# Side-chain choices for a minibinder against an AbiEii toxin

How can a small protein grip a surface that mixes acidic side chains, nonpolar patches and exposed backbone? Charges need partners, nonpolar groups favor burial, and backbone that gives up water needs replacement hydrogen bonds. A 77-residue minibinder faces this problem on the nucleotidyl transferase AbiEii toxin, from a type IV toxin-antitoxin system of Pseudomonadota. All structures and outcomes here are computed predictions, untested by experiment.

Target sequence: MRRDDPNLEMLQLAADGLRPFLDEIVFVGGCATGLLISDSAAPPTRETKDVDVIVEVASLHDYHRLAEKLRNRGFREDLSEGAPMCRWVFGAVTVDVMPTDAAILGFSNRWYSEAIANAINISLPAGIVIRLAAAPWFLATKLEAFYGRGNRDNMASHDLEDLIAVLDGRESVVHEVEQSGTVGRYLAGEFSRLLALEAFHDALPCHLPSDAASQMRATIVIERMTAISGF

Starting binder: GGGGDEEEDRRIFQAYKKQIISVTRQMLRAAKSQEQFISVVAKIRDFKIKARRGELNAADAREILAASQALLAEIRQ

Predicted complex (target, then binder):
Amino acid sequence: MRRDDPNLEMLQLAADGLRPFLDEIVFVGGCATGLLISDSAAPPTRETKDVDVIVEVASLHDYHRLAEKLRNRGFREDLSEGAPMCRWVFGAVTVDVMPTDAAILGFSNRWYSEAIANAINISLPAGIVIRLAAAPWFLATKLEAFYGRGNRDNMASHDLEDLIAVLDGRESVVHEVEQSGTVGRYLAGEFSRLLALEAFHDALPCHLPSDAASQMRATIVIERMTAISGF
Amino acid sequence: GGGGDEEEDRRIFQAYKKQIISVTRQMLRAAKSQEQFISVVAKIRDFKIKARRGELNAADAREILAASQALLAEIRQ
């Protein structure tokens, strides 16, 4: 992980608020992107406003019990217009607490259950140990979000940008995907499709910083996607 | 007016955003030098950052679109 990650302070505040729940949740989403970066030469990740966590609950009743525990901890539901149903506020931090089962809130991501099952532990600089979606499932959840948002805008997509950041900055990512089973075969097929799209190739430079050194890293991203596409 | 005006501004902003992205794609394909290419990437990344921060309204996006269209014409000369 990078010490200059712009999301790290927010992640630590969220993790501190979530201490009673750390065994039940896994961190996912754009705010967690920088935690997966191992390459010190990779650029800083995208700044985000939200922390995303996923949780396995058996029913709407169990989700409401979790919600009551969150309120008792000091979390407040964000009831503002346009806020998703899973959104909570803790001090200055916004946290989306998403069940893995779409039947509970009416939306989810097909890879969330496997992401929980294959979560890795990571120590934050403040000393809190959290569970984090491992890179293959992080990539798969981002790709599903990119498809599911309905616009598939290769150039402007935050999901695609986060996916590219991990492909660029995580040195072991090809090996991890190779070893990941079903999610690895999913990524192979989807990367094969993306690599065939002119729109994807046109957009790739816009997901990296504009300086010449960062633009040269597009080659790293393409090589890693190509390697994965063979699985 | 409150909510209605803000909702319409967001809708108009999104329409200009789509056009800005389209013109940017054309500029990247038409770029004649690495320096020109990098300049175009810097402009779209700056736009994306400001848009994420809520720093741009529809009028801002309209101005950015007009500037982008002018730059594309210059690149193609």

Each mutant carries one change to the parent sequence, meaning the best binder design so far.

## 1. Methionine in place of Ile38

Ile38, on binder helix 2, rests against the target's Ser210 and Ala212. Which word fits the methionine mutant's predicted binding: stronger or weaker?

Result: Much weaker. No reliable bound arrangement emerges, so contacts cannot explain the loss. A flexible chain may replace branched isoleucine poorly.

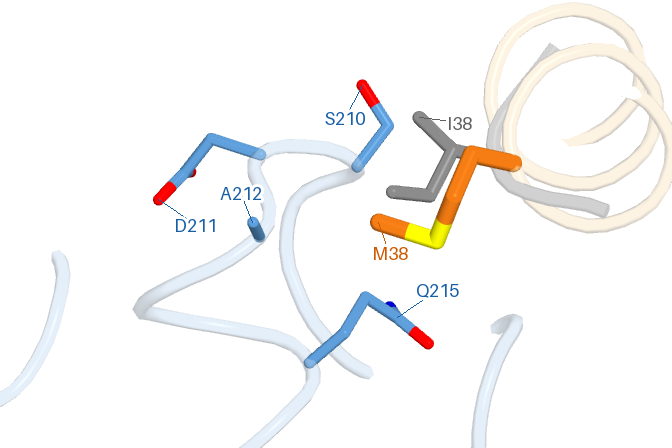
Methionine (orange) in place of Ile38 (gray), with target Ser210, Asp211, Ala212 and Gln215 (blue). The close-ups each come from a single predicted structure, whose polar contacts are dashed; the text counts only contacts that most of the models share.

## 2. Tyrosine in place of Ile44

Ile44, on helix 2, touches the target's Met155 and Cys206. Is predicted binding impaired by tyrosine?

Result: Not at all; it is greatly enhanced, and this mutant becomes the parent sequence. Tyrosine keeps both contacts and hydrogen-bonds to the Met155 backbone, while binder Lys48 trades its bond to that backbone for one to target His207. The larger ring probably fills the space better.

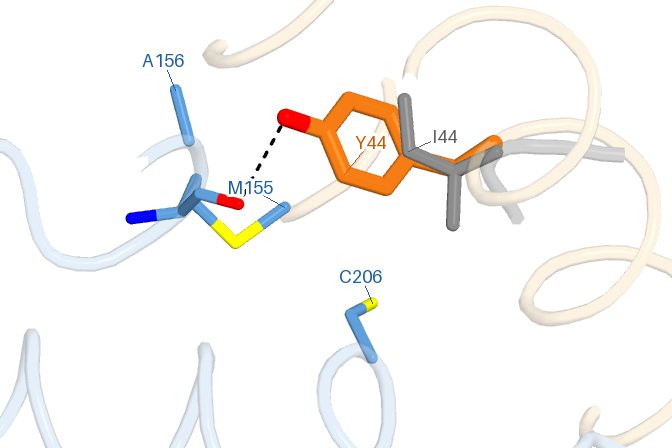
Tyrosine in place of Ile44, with target Met155, Ala156 and Cys206.

## 3. Histidine in place of Arg25

Arg25, on helix 1, lies against target Met155, Ala199 and Asp202, forming a salt bridge with the last. Is histidine likely to make the binder stickier?

Result: No, it is predicted to be far less sticky. Histidine touches and hydrogen-bonds to Asp202 alone, and binder Lys48 loses its bond to target His207. A shorter, mostly neutral side chain apparently cannot replace arginine's reach and charge.

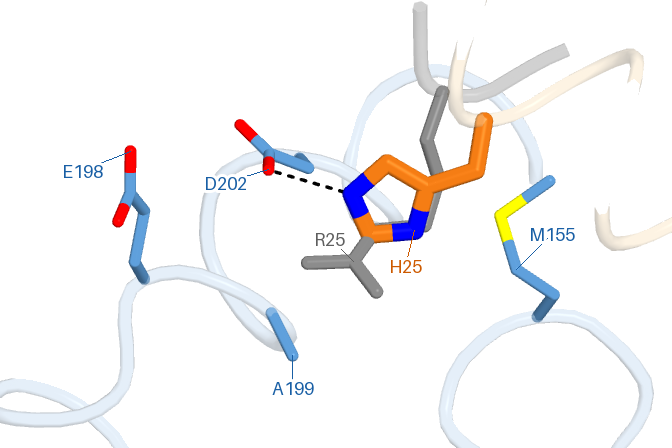
Histidine in place of Arg25, with target Met155, Glu198, Ala199 and Asp202.

## 4. Arginine in place of Leu28

Leu28, on helix 1, only grazes target Asp202 and Cys206. Does arginine compromise recognition of the target?

Result: Yes, predicted recognition is severely compromised. The binder finds no convincing placement. Despite the nearby acid, a long, charged chain may not fit here.

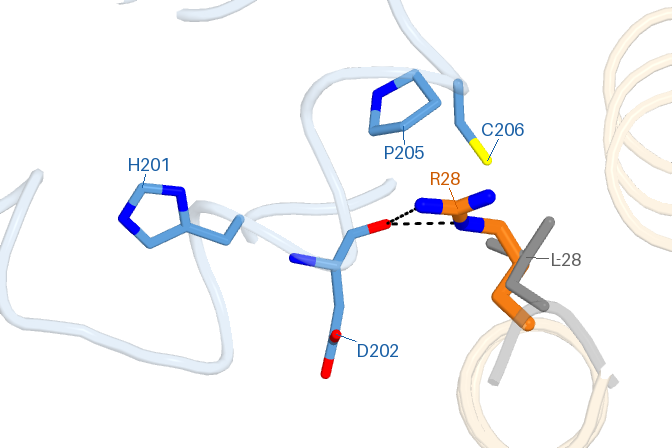
Arginine in place of Leu28, with target His201, Asp202, Pro205 and Cys206.

## 5. Glutamine in place of Leu28

Glutamine is uncharged and closer in size to the leucine that brushes target Asp202 and Cys206. Is this mutant's modelled binding stronger or weaker?

Result: Much weaker, again without a dependable complex. Charge alone therefore seems an insufficient explanation; the position may need to be nonpolar.

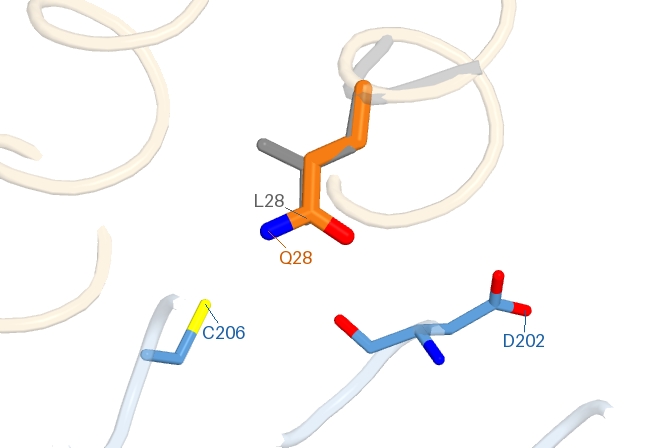
Glutamine in place of Leu28, overlaid on the parent's pose, with target Asp202 and Cys206.

## 6. Arginine in place of Lys48

Lys48, on helix 2, forms a salt bridge with target Glu161 and hydrogen-bonds to His207 and the Cys206 backbone. Does arginine impair predicted binding?

Result: No, it enhances it, and the change joins Tyr44 in the parent sequence. Arginine keeps those interactions, adds a bond to the target's Met155 backbone and touches Ala156, although binder Arg25 loses its packing against target Asp202. The broad guanidinium group probably helps by serving several acceptors at once.

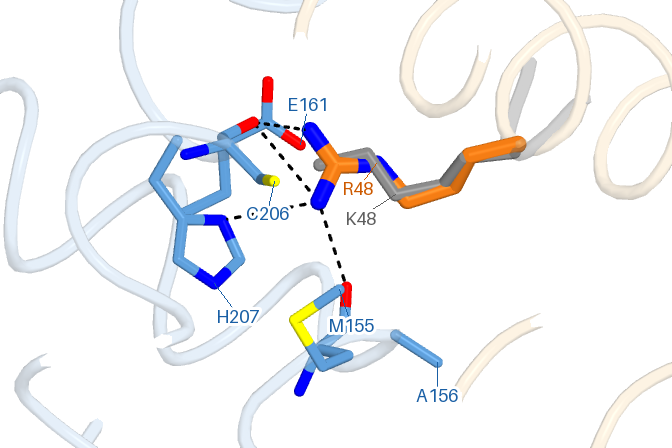
Arginine in place of Lys48, with target Met155, Ala156, Glu161, Cys206 and His207.

## 7. Phenylalanine in place of Ile38

Ile38 meets target Ser210 and Ala212. Is an aromatic ring here likely to make the binder stickier?

Result: No, predicted binding is about the same, and Ile38 stays. Phenylalanine keeps Ala212 and exchanges Ser210 for target Gln215. Since this larger residue is tolerated, bulk is unlikely to be methionine's problem.

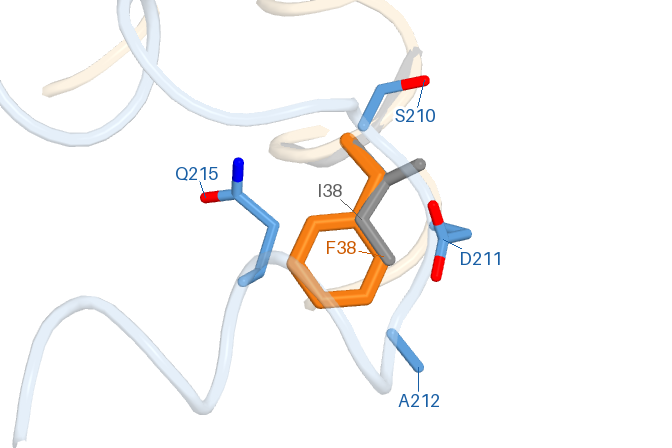
Phenylalanine in place of Ile38, with target Ser210, Asp211, Ala212 and Gln215.

## 8. Tryptophan in place of Phe37

Phe37, on helix 2, sits against target Pro205. Does tryptophan compromise recognition?

Result: Yes, modelled recognition suffers. Yet tryptophan retains Pro205 and adds packing and a hydrogen bond with target Gln215. The contacts do not explain this outcome, a reminder that extra interactions need not improve a design.

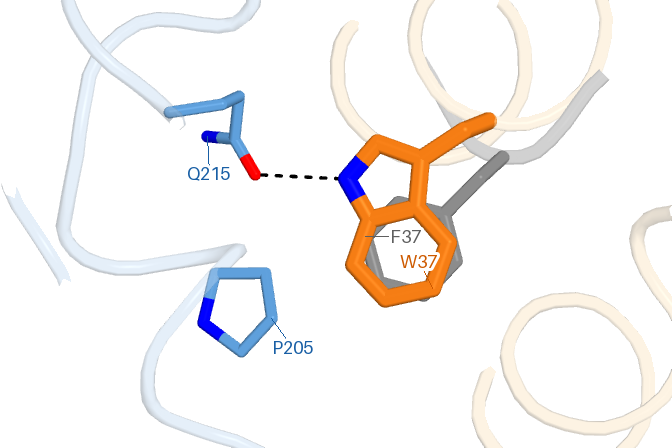
Tryptophan in place of Phe37, with target Pro205 and Gln215.

## 9. Leucine in place of Gln34

Gln34, on helix 2, makes glancing contact with target Ala212. Pick the word for the leucine mutant's predicted binding: stronger or weaker?

Result: Neither; it is about equal, so Gln34 remains. Leucine also just skims Ala212, while binder Arg25 regains its packing against target Asp202. Position 34 seems too peripheral to contribute much.

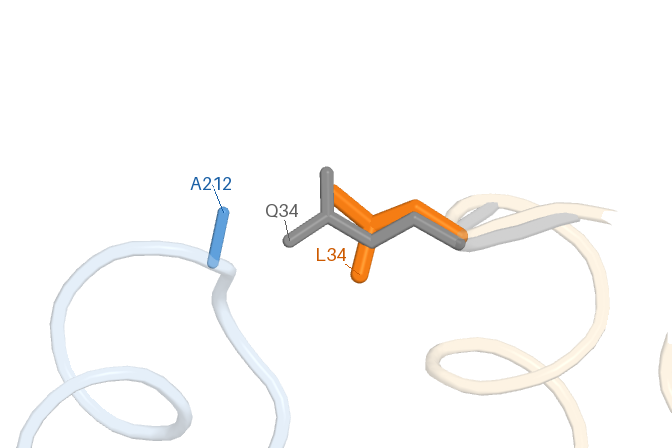
Leucine in place of Gln34, with target Ala212.

## 10. Methionine in place of Val41

Val41, on helix 2, nestles against target Pro205 and Ser210. Is predicted binding impaired by methionine?

Result: Yes, greatly. The binder cannot be placed with confidence. Valine probably occupies a tight space, where a longer chain would push the surfaces apart.

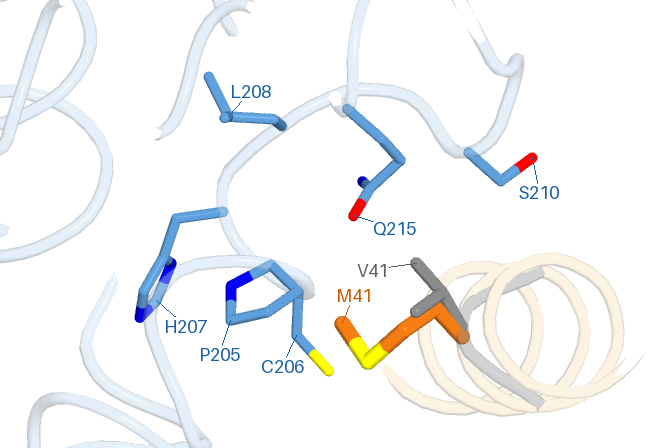
Methionine in place of Val41, overlaid on the parent's pose, with target residues including Pro205, Ser210 and Gln215.

## 11. Lysine in place of Arg45

Arg45, on helix 2, hydrogen-bonds to the backbone of target Cys206 and Leu208 and lies along both residues and Pro209. Is lysine likely to make the binder stickier?

Result: No, it is expected to be less sticky. Lysine keeps only the Cys206 packing and the Leu208 bond, though binder Arg25 regains packing with target Asp202. The charge is unchanged, so arginine's shape and additional donors probably matter.

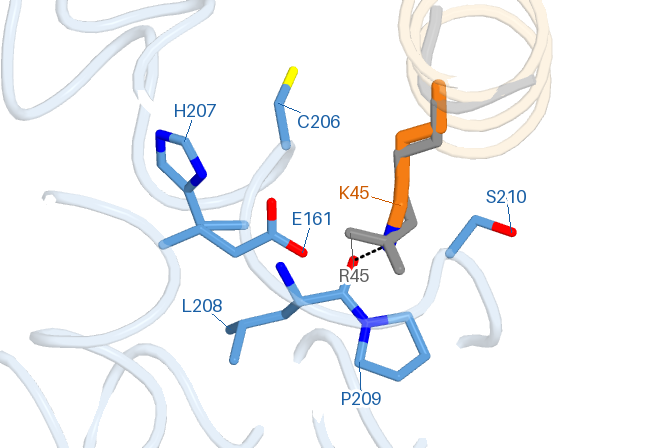
Lysine in place of Arg45, with target Glu161 and Cys206 through Ser210.

## 12. Tyrosine in place of Arg45

Now a ring replaces the arginine that engages target Cys206, Leu208 and Pro209. Does it compromise recognition?

Result: Yes, predicted recognition falls sharply. Tyrosine touches Leu208 and Pro209 but makes neither backbone bond. Elsewhere, binder Arg25 leaves target Met155, binder Ile38 leaves target Ser210 and Ala212, and binder Arg52 meets target Arg46. The rigid ring may shift the binder's seating.

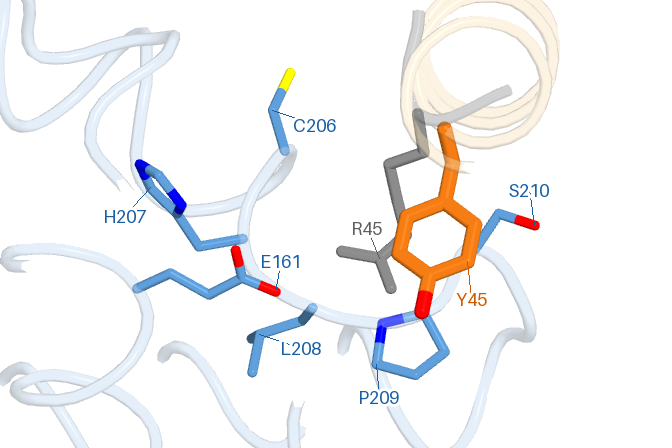
Tyrosine in place of Arg45, with target Glu161 and Cys206 through Ser210.

## 13. Phenylalanine in place of Tyr44

Tyr44 covers target Met155 and Cys206 and bonds to the Met155 backbone. Without its hydroxyl, is predicted binding stronger or weaker?

Result: Neither; it is about equal, and Tyr44 stays. Phenylalanine loses the bond but keeps the packing, and binder Arg25 settles back against target Asp202. This suggests that the ring supplies most of tyrosine's benefit, at least with binder Arg48 present.

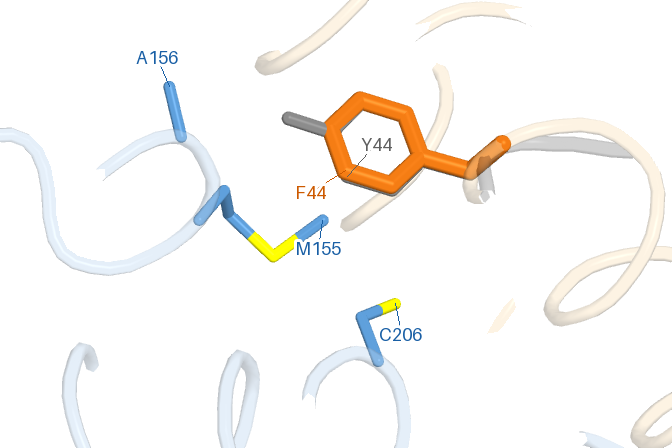
Phenylalanine in place of Tyr44, with target Met155, Ala156 and Cys206.

## 14. Asparagine in place of Arg52

Arg52, on helix 2, forms a salt bridge with target Glu161, touches His158 and bonds to the Ala156 backbone. It also lies near the target's like-charged Arg46. Is predicted binding impaired by asparagine?

Result: Yes, it is impaired. Asparagine touches and hydrogen-bonds to His158 only. Binder Arg45 picks up a salt bridge with Glu161, but neither this nor relief from repulsion appears to repay the lost interactions.

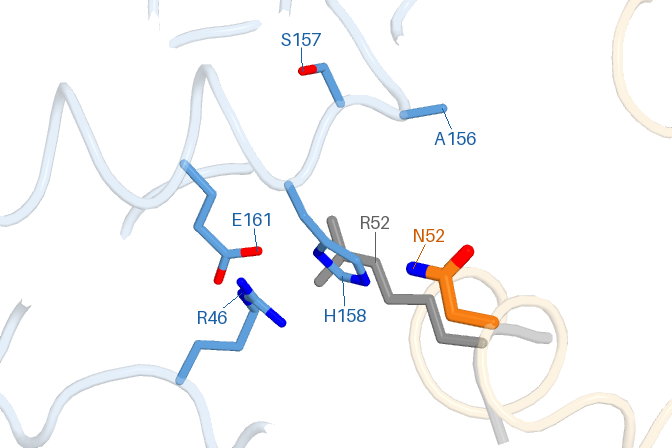
Asparagine in place of Arg52, with target Arg46, Ala156, Ser157, His158 and Glu161.

## 15. Phenylalanine in place of Leu28

Leu28 scarcely reaches target Asp202 and Cys206. Is a larger nonpolar residue likely to make the binder stickier?

Result: No, it is predicted to be far less sticky, with no trustworthy bound structure. Nonpolar character alone seems insufficient. Taken with arginine and glutamine, this suggests that leucine's shape matters, perhaps in holding the binder's helices in position.

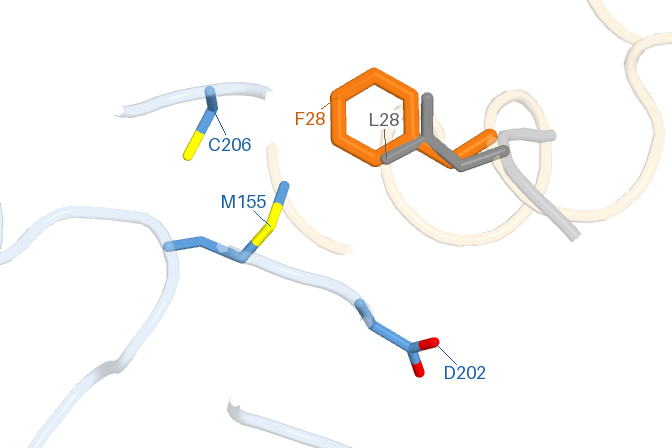
Phenylalanine in place of Leu28, with target Met155, Asp202 and Cys206.

## 16. Asparagine in place of Arg45

Arg45 spans target Cys206, Leu208 and Pro209, donating hydrogen bonds to the backbone. Asparagine is a much shorter donor. Does it compromise recognition?

Result: Yes, modelled recognition is severely compromised. Only the Leu208 bond survives. Binder Arg48 and Arg52 also lose their contacts with target Ala156, and Arg52 comes against target Arg46. Reach and Cys206 packing may explain why lysine costs less.

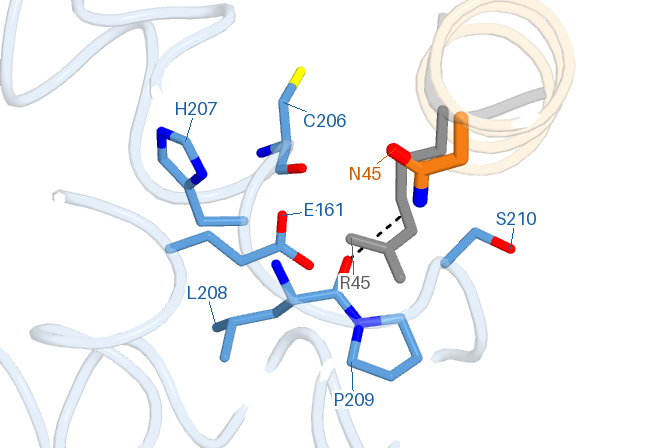
Asparagine in place of Arg45, with target Glu161 and Cys206 through Ser210.

## 17. Aspartate in place of Arg52

Arg52 engages target Ala156, His158 and Glu161, close to the target's Arg46. With the charge reversed, is predicted binding stronger or weaker?

Result: Weaker. Like asparagine, aspartate only touches and hydrogen-bonds to His158, and no salt bridge forms with Arg46. Both replacements probably suffer from losing Glu161 and Ala156.

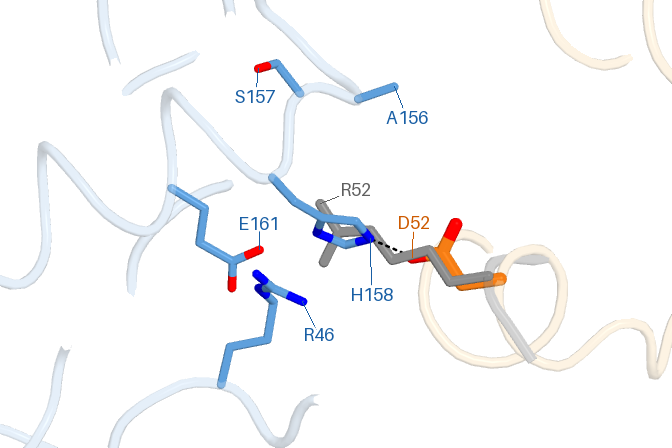
Aspartate in place of Arg52, with target Arg46, Ala156, Ser157, His158 and Glu161.

## What does this target want from a binder?

The best design carries tyrosine in place of Ile44 and arginine in place of Lys48. Its interface is confidently modelled, and its predicted binding is far better than the starting binder's.

Final binder: GGGGDEEEDRRIFQAYKKQIISVTRQMLRAAKSQEQFISVVAKYRDFRIKARRGELNAADAREILAASQALLAEIRQ

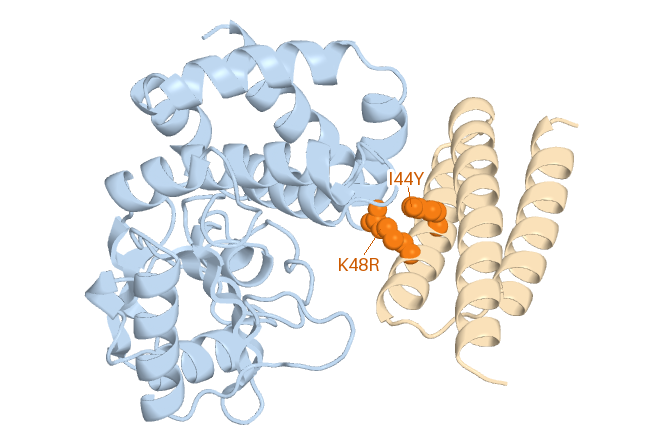
The final complex, with the target pale blue, the binder pale orange, and binder Tyr44 and Arg48 as orange spheres.

The predictions favor nonpolar packing accompanied by arginines. On helix 2, they favor tyrosine or phenylalanine at position 44, against target Met155 and Cys206. Arginine suits position 45, where it bonds to exposed target backbone, and positions 48 and 52, where it reaches both backbone and target Glu161. On helix 1, Arg25 pairs with target Asp202; binder Arg29 also meets that acid and Glu198, though no mutant tests it.

For packing, the predictions favor keeping binder Leu28, Phe37 and the compact Val41, with isoleucine or phenylalanine at 38, while position 34 accepts glutamine or leucine. They disfavor methionine at 38 or 41, tryptophan at 37, and every replacement tried for Arg25, Arg45 and Arg52. They also warn against treating Leu28 as free to change merely because it makes so little contact with the target.